The target is a lysozyme inhibitor LprI family protein from Nostocales.

Target sequence: MNVCTQLSYQNADQKLNQVYQQLLPKLEKSRRQKLIFAQQAWIKFRDTSCEFEKSRYEQGSIVATVYLTCLEKTTKQRTQQLQEYLKPDP

Starting antibody Fv, numbered sequentially along each chain: VH: EVQLVESGAEVKKPGSSVKVSCKASGGNFGNYAYSWVRQAPGQGLEWMGGIVPLDDKTNYAQKFQGRVTITADRSTSTVYMELSGLRSEDTAVYYCARSGDFFLFTHLDLWGRGTLVTVSS VL: QSVLTQPPSASGTPGQRVTISCSGSSSNIGSYGVYWYQQLPGTAPKLLIYRGIIRPSGVPDRFSGSKSGTSASLAISGLRSEDEADYYCATWDDSTSSTVFGGGTKLTVL

Modelled complex:
Amino acid sequence: MNVCTQLSYQNADQKLNQVYQQLLPKLEKSRRQKLIFAQQAWIKFRDTSCEFEKSRYEQGSIVATVYLTCLEKTTKQRTQQLQEYLKPDP
Amino acid sequence: EVQLVESGAEVKKPGSSVKVSCKASGGNFGNYAYSWVRQAPGQGLEWMGGIVPLDDKTNYAQKFQGRVTITADRSTSTVYMELSGLRSEDTAVYYCARSGDFFLFTHLDLWGRGTLVTVSS
Amino acid sequence: QSVLTQPPSASGTPGQRVTISCSGSSSNIGSYGVYWYQQLPGTAPKLLIYRGIIRPSGVPDRFSGSKSGTSASLAISGLRSEDEADYYCATWDDSTSSTVFGGGTKLTVL
């Protein structure tokens, strides 16, 4: 398993948490609750989706690399989605 | 460096209540989720509930519904757990823990040292 | 009873590989990544594995996690005497909206 792949995911995870920390305080309470529910659903989607991706492989270090790459990719995509909410209105 | 420091050990009588505090250091307090987990002597870990301080959103394990109250004070970066109607079975070490997953209370990446609550007559 | 099932004990000799199982259901291990905690005698639990396979900084690479269906496993290769501890699996459970722990496994190093 590649230590660099784990670090790449951890960095993506940290960035997501930073964007989330910027966004949540800006929202009214009812909207914060809706975002929290959406993130909970997204965590389930991430975890089940990455299990699906990894199921193409049965054994070996490739399984961990595929899983971590999937976690990183989905996390970066979610970060981009949340960053759109931080943009000011045109 | 982030640390969690629980209040000191307590001895309580049956039927009373206990309120344990957990002070977080290192910033970003309100944006994390926090859990309370207890461990009776010789027993396993038992999740009691948790809170997201920014929203005051709480979740409680069914076993503790109606007896446990978890609150947060963002101005002091402190989470509290109050357990009422104490019984001898509530004798345990009570831990606070921080979740790395802000939305679920499972990624407990930072733990306090725990505080012993003893319930005896 | 614990929602997640672990063997109550496990043992091995130094240098061996030992595994600790954790069985759950579709509402927990089947839906979410699994977390492993190590508890040394007299200390607070410590996160050992998160999201099934990731080791926090400072955790030796001889610790590894895996998951299949509704079951998970912690493997410890190159067993050492300092690995003698209690090990707990945990995850989120949709049916109770709670964090659930296994009952714990006491690992003895002979």
């Amino acid at each position: 398993m590649n230590v660099c792949t784990q670090l790449s995911y951890q960095n993506a995870d940290q960035k997501l948490n930073q964007v989330y920390q910027q966004l949540l305080p800006k929202l009214e309470k009812s909207r914060r609750q809706k975002l929290i529910f959406a993130q909970q659903a997204w965590i389930k989607f991430r975890d089940t989706s990455c299990e699906f991706e990894k199921s193409r492989y049965e054994q070996g270090s490739i399984v961990a690399t595929v899983y971590l790459t999937c976690l990183e990719k989905t996390t970066k995509q979610r970060t981009q989605q949340l960053q759109e909410y931080l943009k000011p209105d045109p | 460096e982030v640390q969690l420091v629980e209040s000191g050990a307590e001895v309580k009588k049956p039927g009373s209540s206990v309120k344990v505090s957990c002070k977080a250091s290192g910033g970003n307090f309100g944006n994390y989720a926090y859990s309370w987990v207890r461990q009776a002597p010789g027993q396993g870990l038992e999740w009691m509930g948790g809170i997201v301080p920014l929203d005051d959103k709480t979740n409680y394990a069914q076993k503790f519904q109606g007896r446990v109250t978890i609150t947060a004070d963002r101005s002091t970066s402190t989470v509290y757990m109050e357990l009422s109607g104490l019984r001898s079975e509530d004798t345990a070490v009570y831990y606070c823990a921080r979740s790395g997953d802000f939305f679920l209370f499972t990624h407990l990446d930072l733990w306090g040292r725990g505080t012993l609550v003893t319930v005896s007559s | 009873q614990s929602v997640l099932t672990q063997p109550p004990s496990a043992s091995g000799t130094p240098g061996q590989r030992v595994t600790i199982s954790c069985s759950g259901s579709s509402s927990n291990i089947g839906s979410y990544g699994v977390y492993w905690y190590q508890q040394l005698p007299g200390t607070a639990p410590k996160l050992l594995i998160y999201r099934g396979i990731i080791r926090p900084s400072g955790v030796p690479d001889r610790f590894s996690g895996s998951k299949s269906g509704t079951s998970a496993s912690l493997a410890i290769s190159g067993l050492r005497s300092e690995d003698e501890a209690d090990y707990y699996c945990a995850t989120w459970d949709d049916s109770t909206s709670s964090t659930v722990f296994g009952g714990g496994t006491k690992l003895t190093v002979l």

All structures and effects on binding described here come from calculation rather than experiment.

The first trial combines heavy-chain N31P and L54Y, and predicted binding is improved. In CDR-H1, proline keeps the contact with target Q21. In CDR-H2, tyrosine lies against target L24, P25 and R32, as leucine did, and adds a backbone-mediated hydrogen bond with R32. Heavy-chain N28 gains a hydrogen bond to target Q21, while heavy-chain D55 loses its salt bridge with target R32. A stiffer loop or a broader aromatic surface could account for the gain. Both mutations are kept.

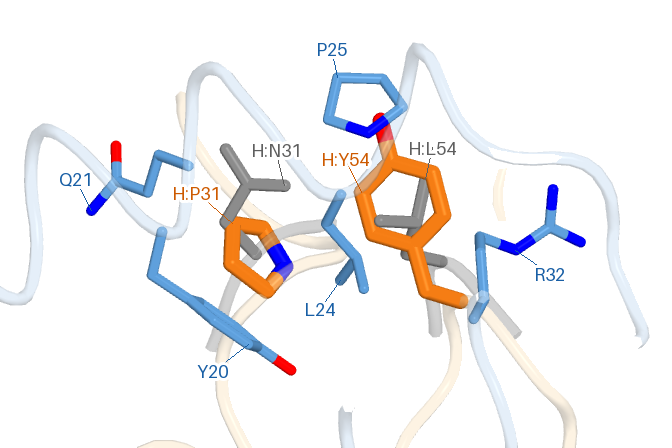
Heavy-chain N31P and L54Y near target Q21, L24, P25 and R32, with old side chains gray, new ones orange and target residues blue. Throughout, dashed lines are the polar contacts of just the one model drawn; the discussion ignores those that don't recur across predictions.

Light-chain I53R with I54L, in CDR-L2, gives a poorer predicted binder than the best design so far. Leucine preserves the contacts with target Q6, Y9 and L68. Arginine, however, gives up target Y67 and L68 from the hydrophobic patch that isoleucine covered, and brings a positive charge near target K54, making it the likelier cause.

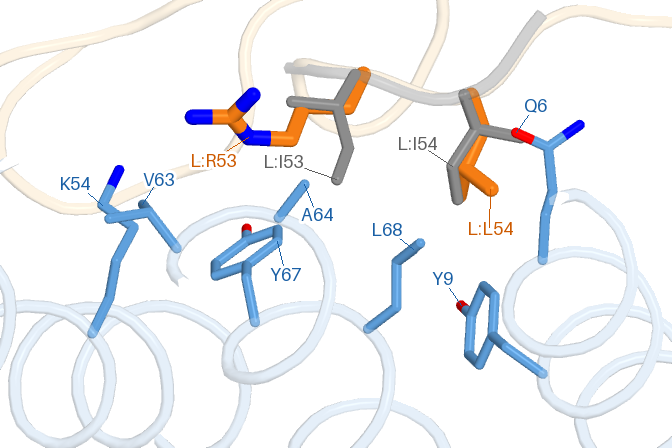
Light-chain I53R and I54L with target Q6, Y9, K54, A64, Y67 and L68.

With heavy-chain D55E and light-chain I54P, predicted binding is reduced. Glutamate forms a salt bridge with target R32 but gives up the hydrogen bond to target Q33. Proline no longer reaches target Q6, and hydrogen bonds from heavy-chain N28 and Y54 and light-chain Y50 disappear. These losses may outweigh the added charge pair.

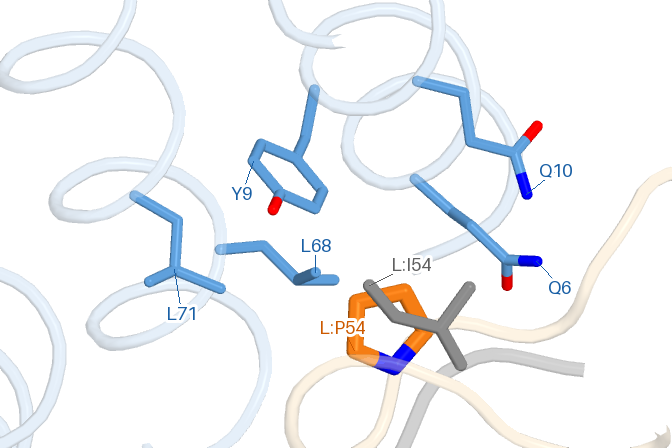
Light-chain I54P with target Q6, Y9 and L68.

Heavy-chain K57D and F103G together leave predicted binding essentially unchanged, and neither is adopted. The lysine had only grazed the target. Glycine, in CDR-H3, sheds the ring's contacts with target Y20, Q39 and I43 but retains the backbone hydrogen bond with target Q40. New interactions elsewhere, including a salt bridge from heavy-chain D101 to target R46, may compensate.

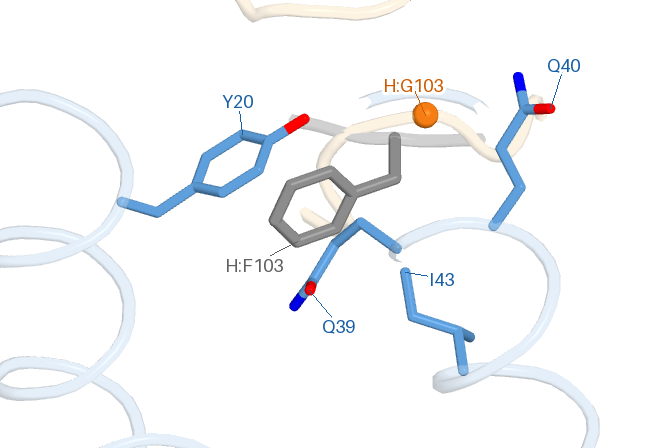
Heavy-chain F103G with target Y20, Q39, Q40 and I43.

After light-chain Y32W and G33D in CDR-L1, the design is far less likely to bind, by the model. Tryptophan stays against target K44 but loses target I43. Glycine had made a backbone hydrogen bond with target D47, and aspartate instead sets a like charge beside that residue. Repulsion plausibly contributes, despite a new hydrogen bond to target Y67.

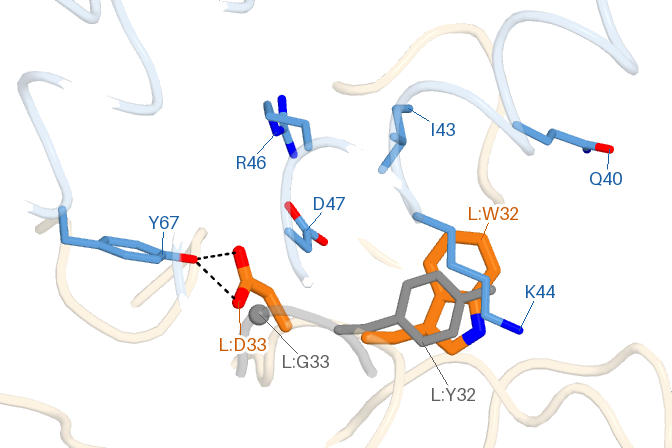
Light-chain Y32W and G33D with target I43, K44, D47 and Y67.

The single mutation light-chain D94S, in CDR-L3, sharply reduces predicted binding. Aspartate formed a salt bridge with target K44, whereas serine makes no lasting contact. Light-chain G33 also loses its hydrogen bond with target D47, and light-chain Y32 and heavy-chain L104 lose some packing, suggesting that the salt bridge steadies the surrounding loops.

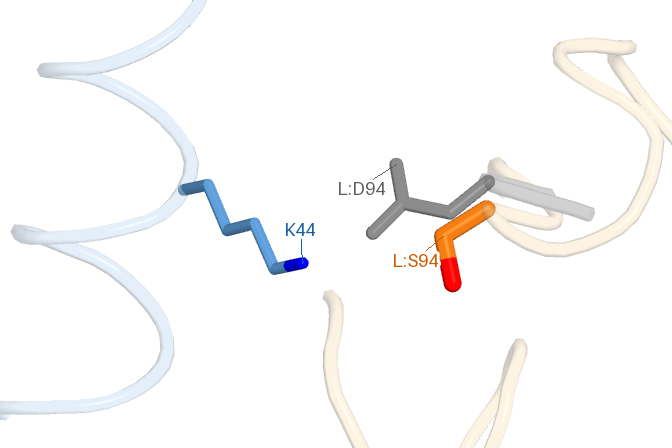
Light-chain D94S with target K44.

Pairing heavy-chain F103L with light-chain D94Y yields a much poorer predicted binder. Leucine covers much the same surface as phenylalanine, though the backbone hydrogen bond with target Q40 is lost. Tyrosine rests against target K44 but cannot pair with its charge. Given the preceding trial, the missing salt bridge could explain much of the decline.

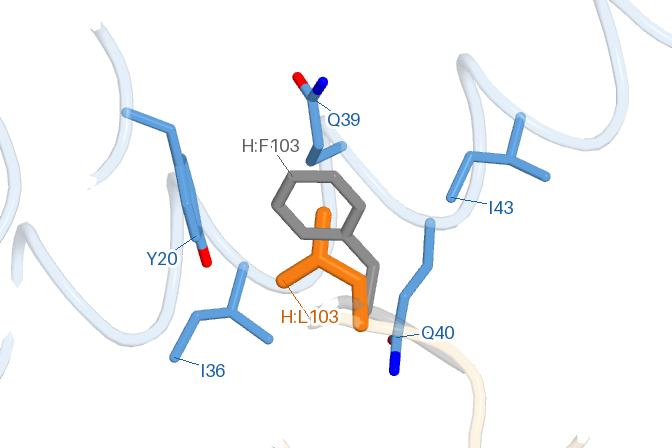
Heavy-chain F103L with target Y20, I36, Q39, Q40 and I43.

Predicted binding is reduced by heavy-chain N28Q with F103N. The longer glutamine loses the hydrogen bond to target Q21. At position 103, asparagine hydrogen-bonds to target Y20 but gives up contact with target Q39 and I43 and the backbone bond with target Q40. Since glycine was tolerated here alongside K57D, the lost hydrogen bonds may matter more than the missing ring.

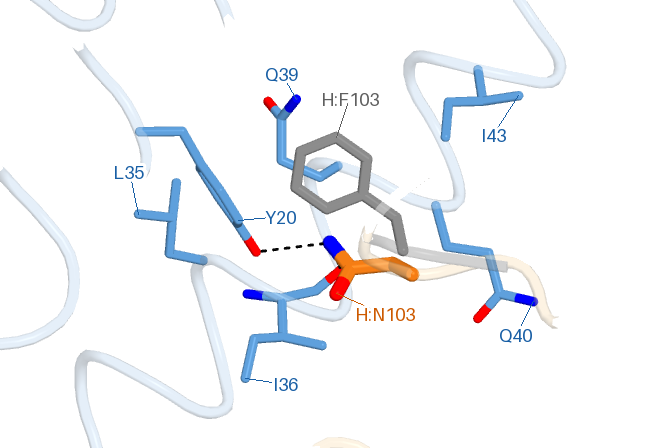
Heavy-chain F103N with target Y20, I36, Q39, Q40 and I43.

Heavy-chain F102I and light-chain I54T make the design far less likely to bind, by the model. The phenylalanine in CDR-H3 spanned target N17, Y20 and Q21, while isoleucine reaches only Y20. The smaller, more polar threonine exchanges target Y9 and L68 for Q10, and light-chain Y50 loses its hydrogen bond to target Q10. Poorer packing at either site could be responsible.

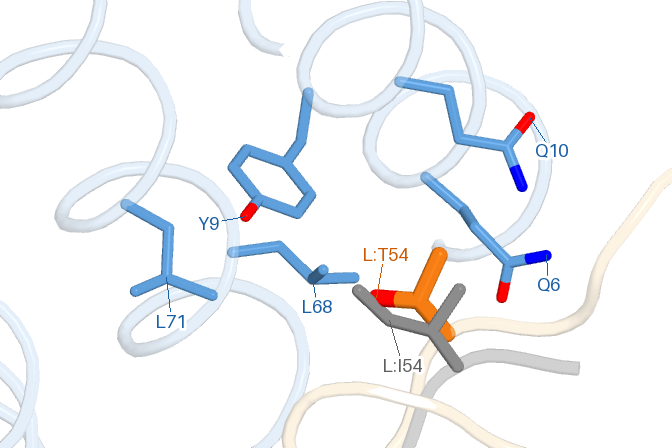
Light-chain I54T with target Q6, Y9, Q10 and L68.

With heavy-chain V52I alone, predicted binding is greatly improved. Valine in CDR-H2 scarcely reached target I36, and isoleucine, one carbon larger, sits against it. Heavy-chain K57 now meets the same target residue, and heavy-chain D55 regains its salt bridge with target R32, although heavy-chain Y54 loses its backbone bond there. The added carbon appears to fill a hydrophobic gap and settle the loop. The mutation is carried forward.

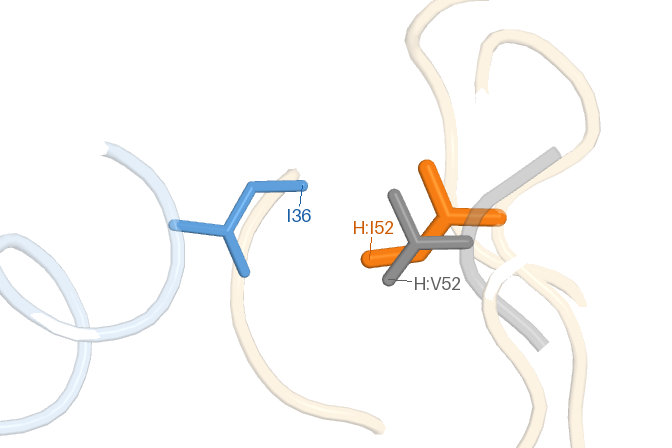
Heavy-chain V52I with target I36.

A design with heavy-chain F102A and F103Y is a poorer predicted binder than the best design so far. Tyrosine retains the contacts of phenylalanine and adds hydrogen bonds to target N17 and Q39. Alanine touches only target Y20, having lost N17 and Q21, so the smaller side chain at position 102 is the more probable cause.

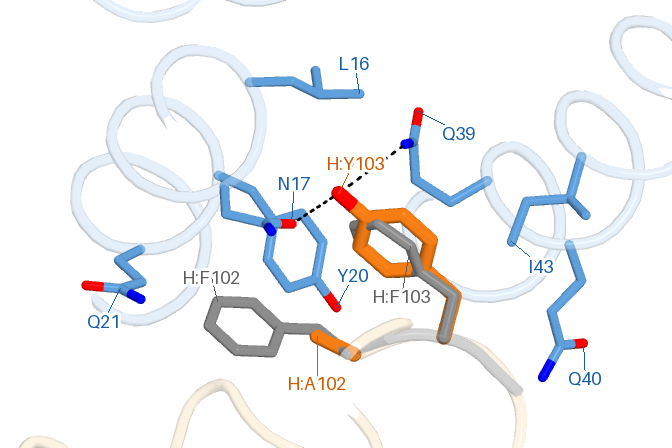
Heavy-chain F102A and F103Y with target N17, Y20, Q21, Q39, Q40 and I43.

Heavy-chain K57L with light-chain G52N produces a better predicted binder. Leucine loses the lysine's contact with target I36 but offers an uncharged, nonpolar partner to target F37. In CDR-L2, where glycine had no consistent contact, asparagine hydrogen-bonds to target E51 and Y67 and lies against the tyrosine. Either mutation could supply the gain, and both are retained.

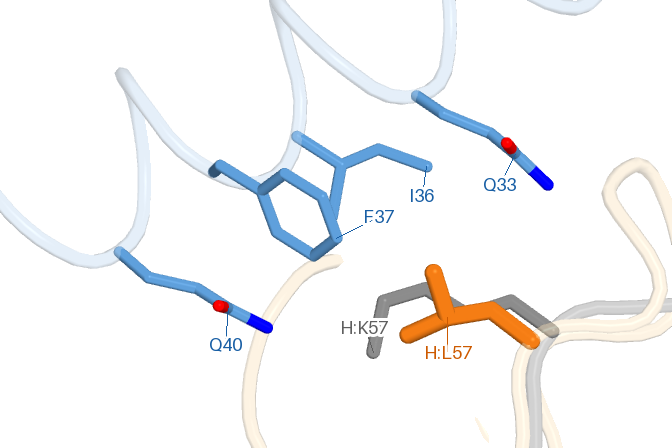
Heavy-chain K57L with target I36 and F37.

When heavy-chain L104W is combined with light-chain G33I, predicted binding is strongly reduced. Leucine in CDR-H3 fitted against target Q40 and I43, whereas tryptophan finds no stable contact. Isoleucine puts a nonpolar group against target D47 in place of glycine's backbone hydrogen bond. Either side chain may be too bulky for its site.

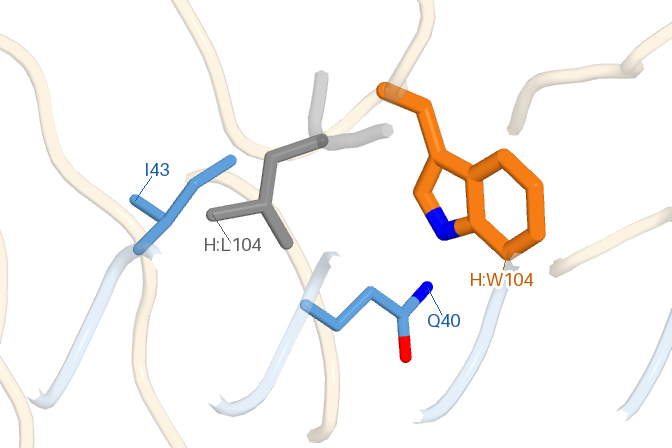
Heavy-chain L104W with target Q40 and I43.

On its own, heavy-chain L104P gives a far poorer predicted binder. Proline loses target I43 and only brushes target Q40. Heavy-chain F103 trades target Y20 for Q40, and heavy-chain Y54 and D55 also lose contacts, suggesting that proline distorts CDR-H3 as well as removing useful packing.

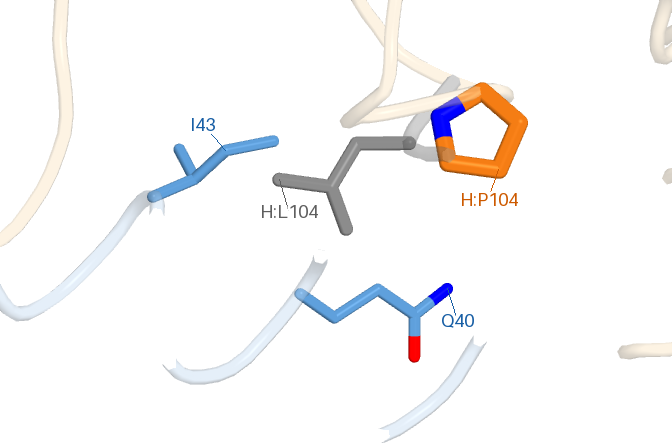
Heavy-chain L104P with target Q40 and I43.

Heavy-chain F102T and light-chain R55H reduce predicted binding. Histidine keeps the backbone-mediated hydrogen bond with target Q6 and adds one with target Q10. Threonine, like isoleucine and alanine before it, retains target Y20 but loses N17 and Q21. This recurring loss points to the missing ring, although histidine may also contribute.

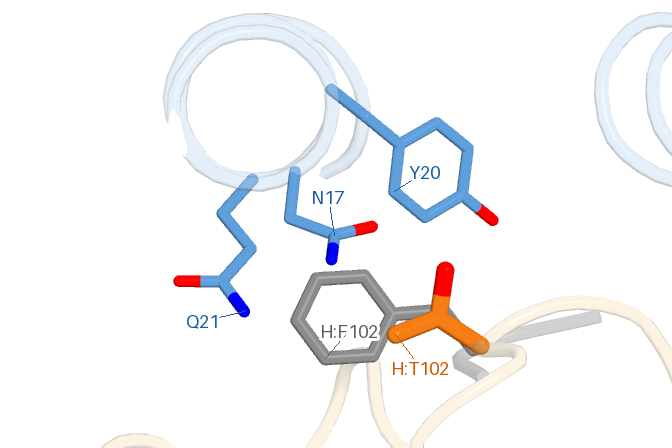
Heavy-chain F102T with target N17, Y20 and Q21.

With heavy-chain F103Y and L104H, predicted binding is about the same, and the pair is not adopted. Tyrosine preserves the existing contacts and adds a hydrogen bond to target Q39, while histidine meets target Q40 and I43 as leucine did. Heavy-chain L57 loses contact with target F37. The largely conserved interface is consistent with the neutral result.

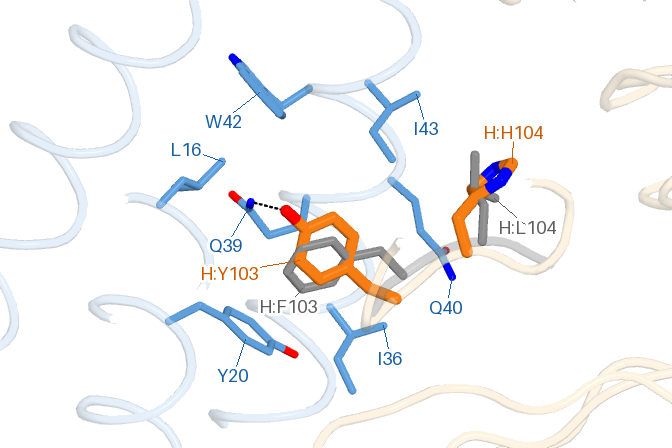
Heavy-chain F103Y and L104H with target Y20, Q39, Q40 and I43.

The best design overall carries heavy-chain N31P, V52I, L54Y and K57L, and light-chain G52N. It is a far better predicted binder than the starting antibody, and its interface is modelled with confidence.

Final sequence: VH: EVQLVESGAEVKKPGSSVKVSCKASGGNFGPYAYSWVRQAPGQGLEWMGGIIPYDDLTNYAQKFQGRVTITADRSTSTVYMELSGLRSEDTAVYYCARSGDFFLFTHLDLWGRGTLVTVSS VL: QSVLTQPPSASGTPGQRVTISCSGSSSNIGSYGVYWYQQLPGTAPKLLIYRNIIRPSGVPDRFSGSKSGTSASLAISGLRSEDEADYYCATWDDSTSSTVFGGGTKLTVL

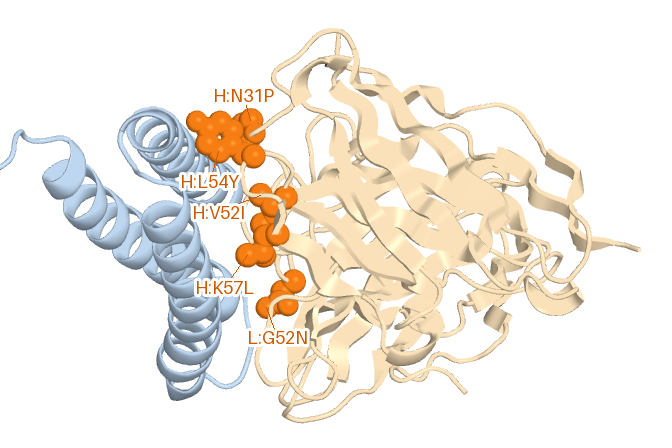
The final complex, with the target pale blue, the antibody pale orange and side chains that differ from the start as orange spheres.

For this helical surface, the predictions favor close hydrophobic fit supported by well-placed polar contacts. The clearest evidence comes from single mutations, and supports isoleucine at heavy-chain 52 against target I36, aspartate at light-chain 94 opposite target K44, and a side chain at heavy-chain 104 that reaches target Q40 and I43. Leucine serves there, as does histidine alongside F103Y.

Paired mutations point, less certainly, to phenylalanine at heavy-chain 102 across target N17, Y20 and Q21, isoleucines at light-chain 53 and 54 over target Y9, Y67 and L68, and glycine at light-chain 33 beside target D47. They also favor heavy-chain P31 at target Q21, heavy-chain Y54 at target L24 and R32, heavy-chain L57 at target F37, and light-chain N52 bonding to target E51 and Y67. Heavy-chain 103 appears more flexible in side chain, provided the backbone bond with target Q40 survives.

The predictions argue against removing the charge partner of target K44, placing an acid or a bulky group beside target D47, or bringing a positive charge near target K54. They likewise disfavor smaller side chains at heavy-chain 102, and proline or tryptophan at heavy-chain 104.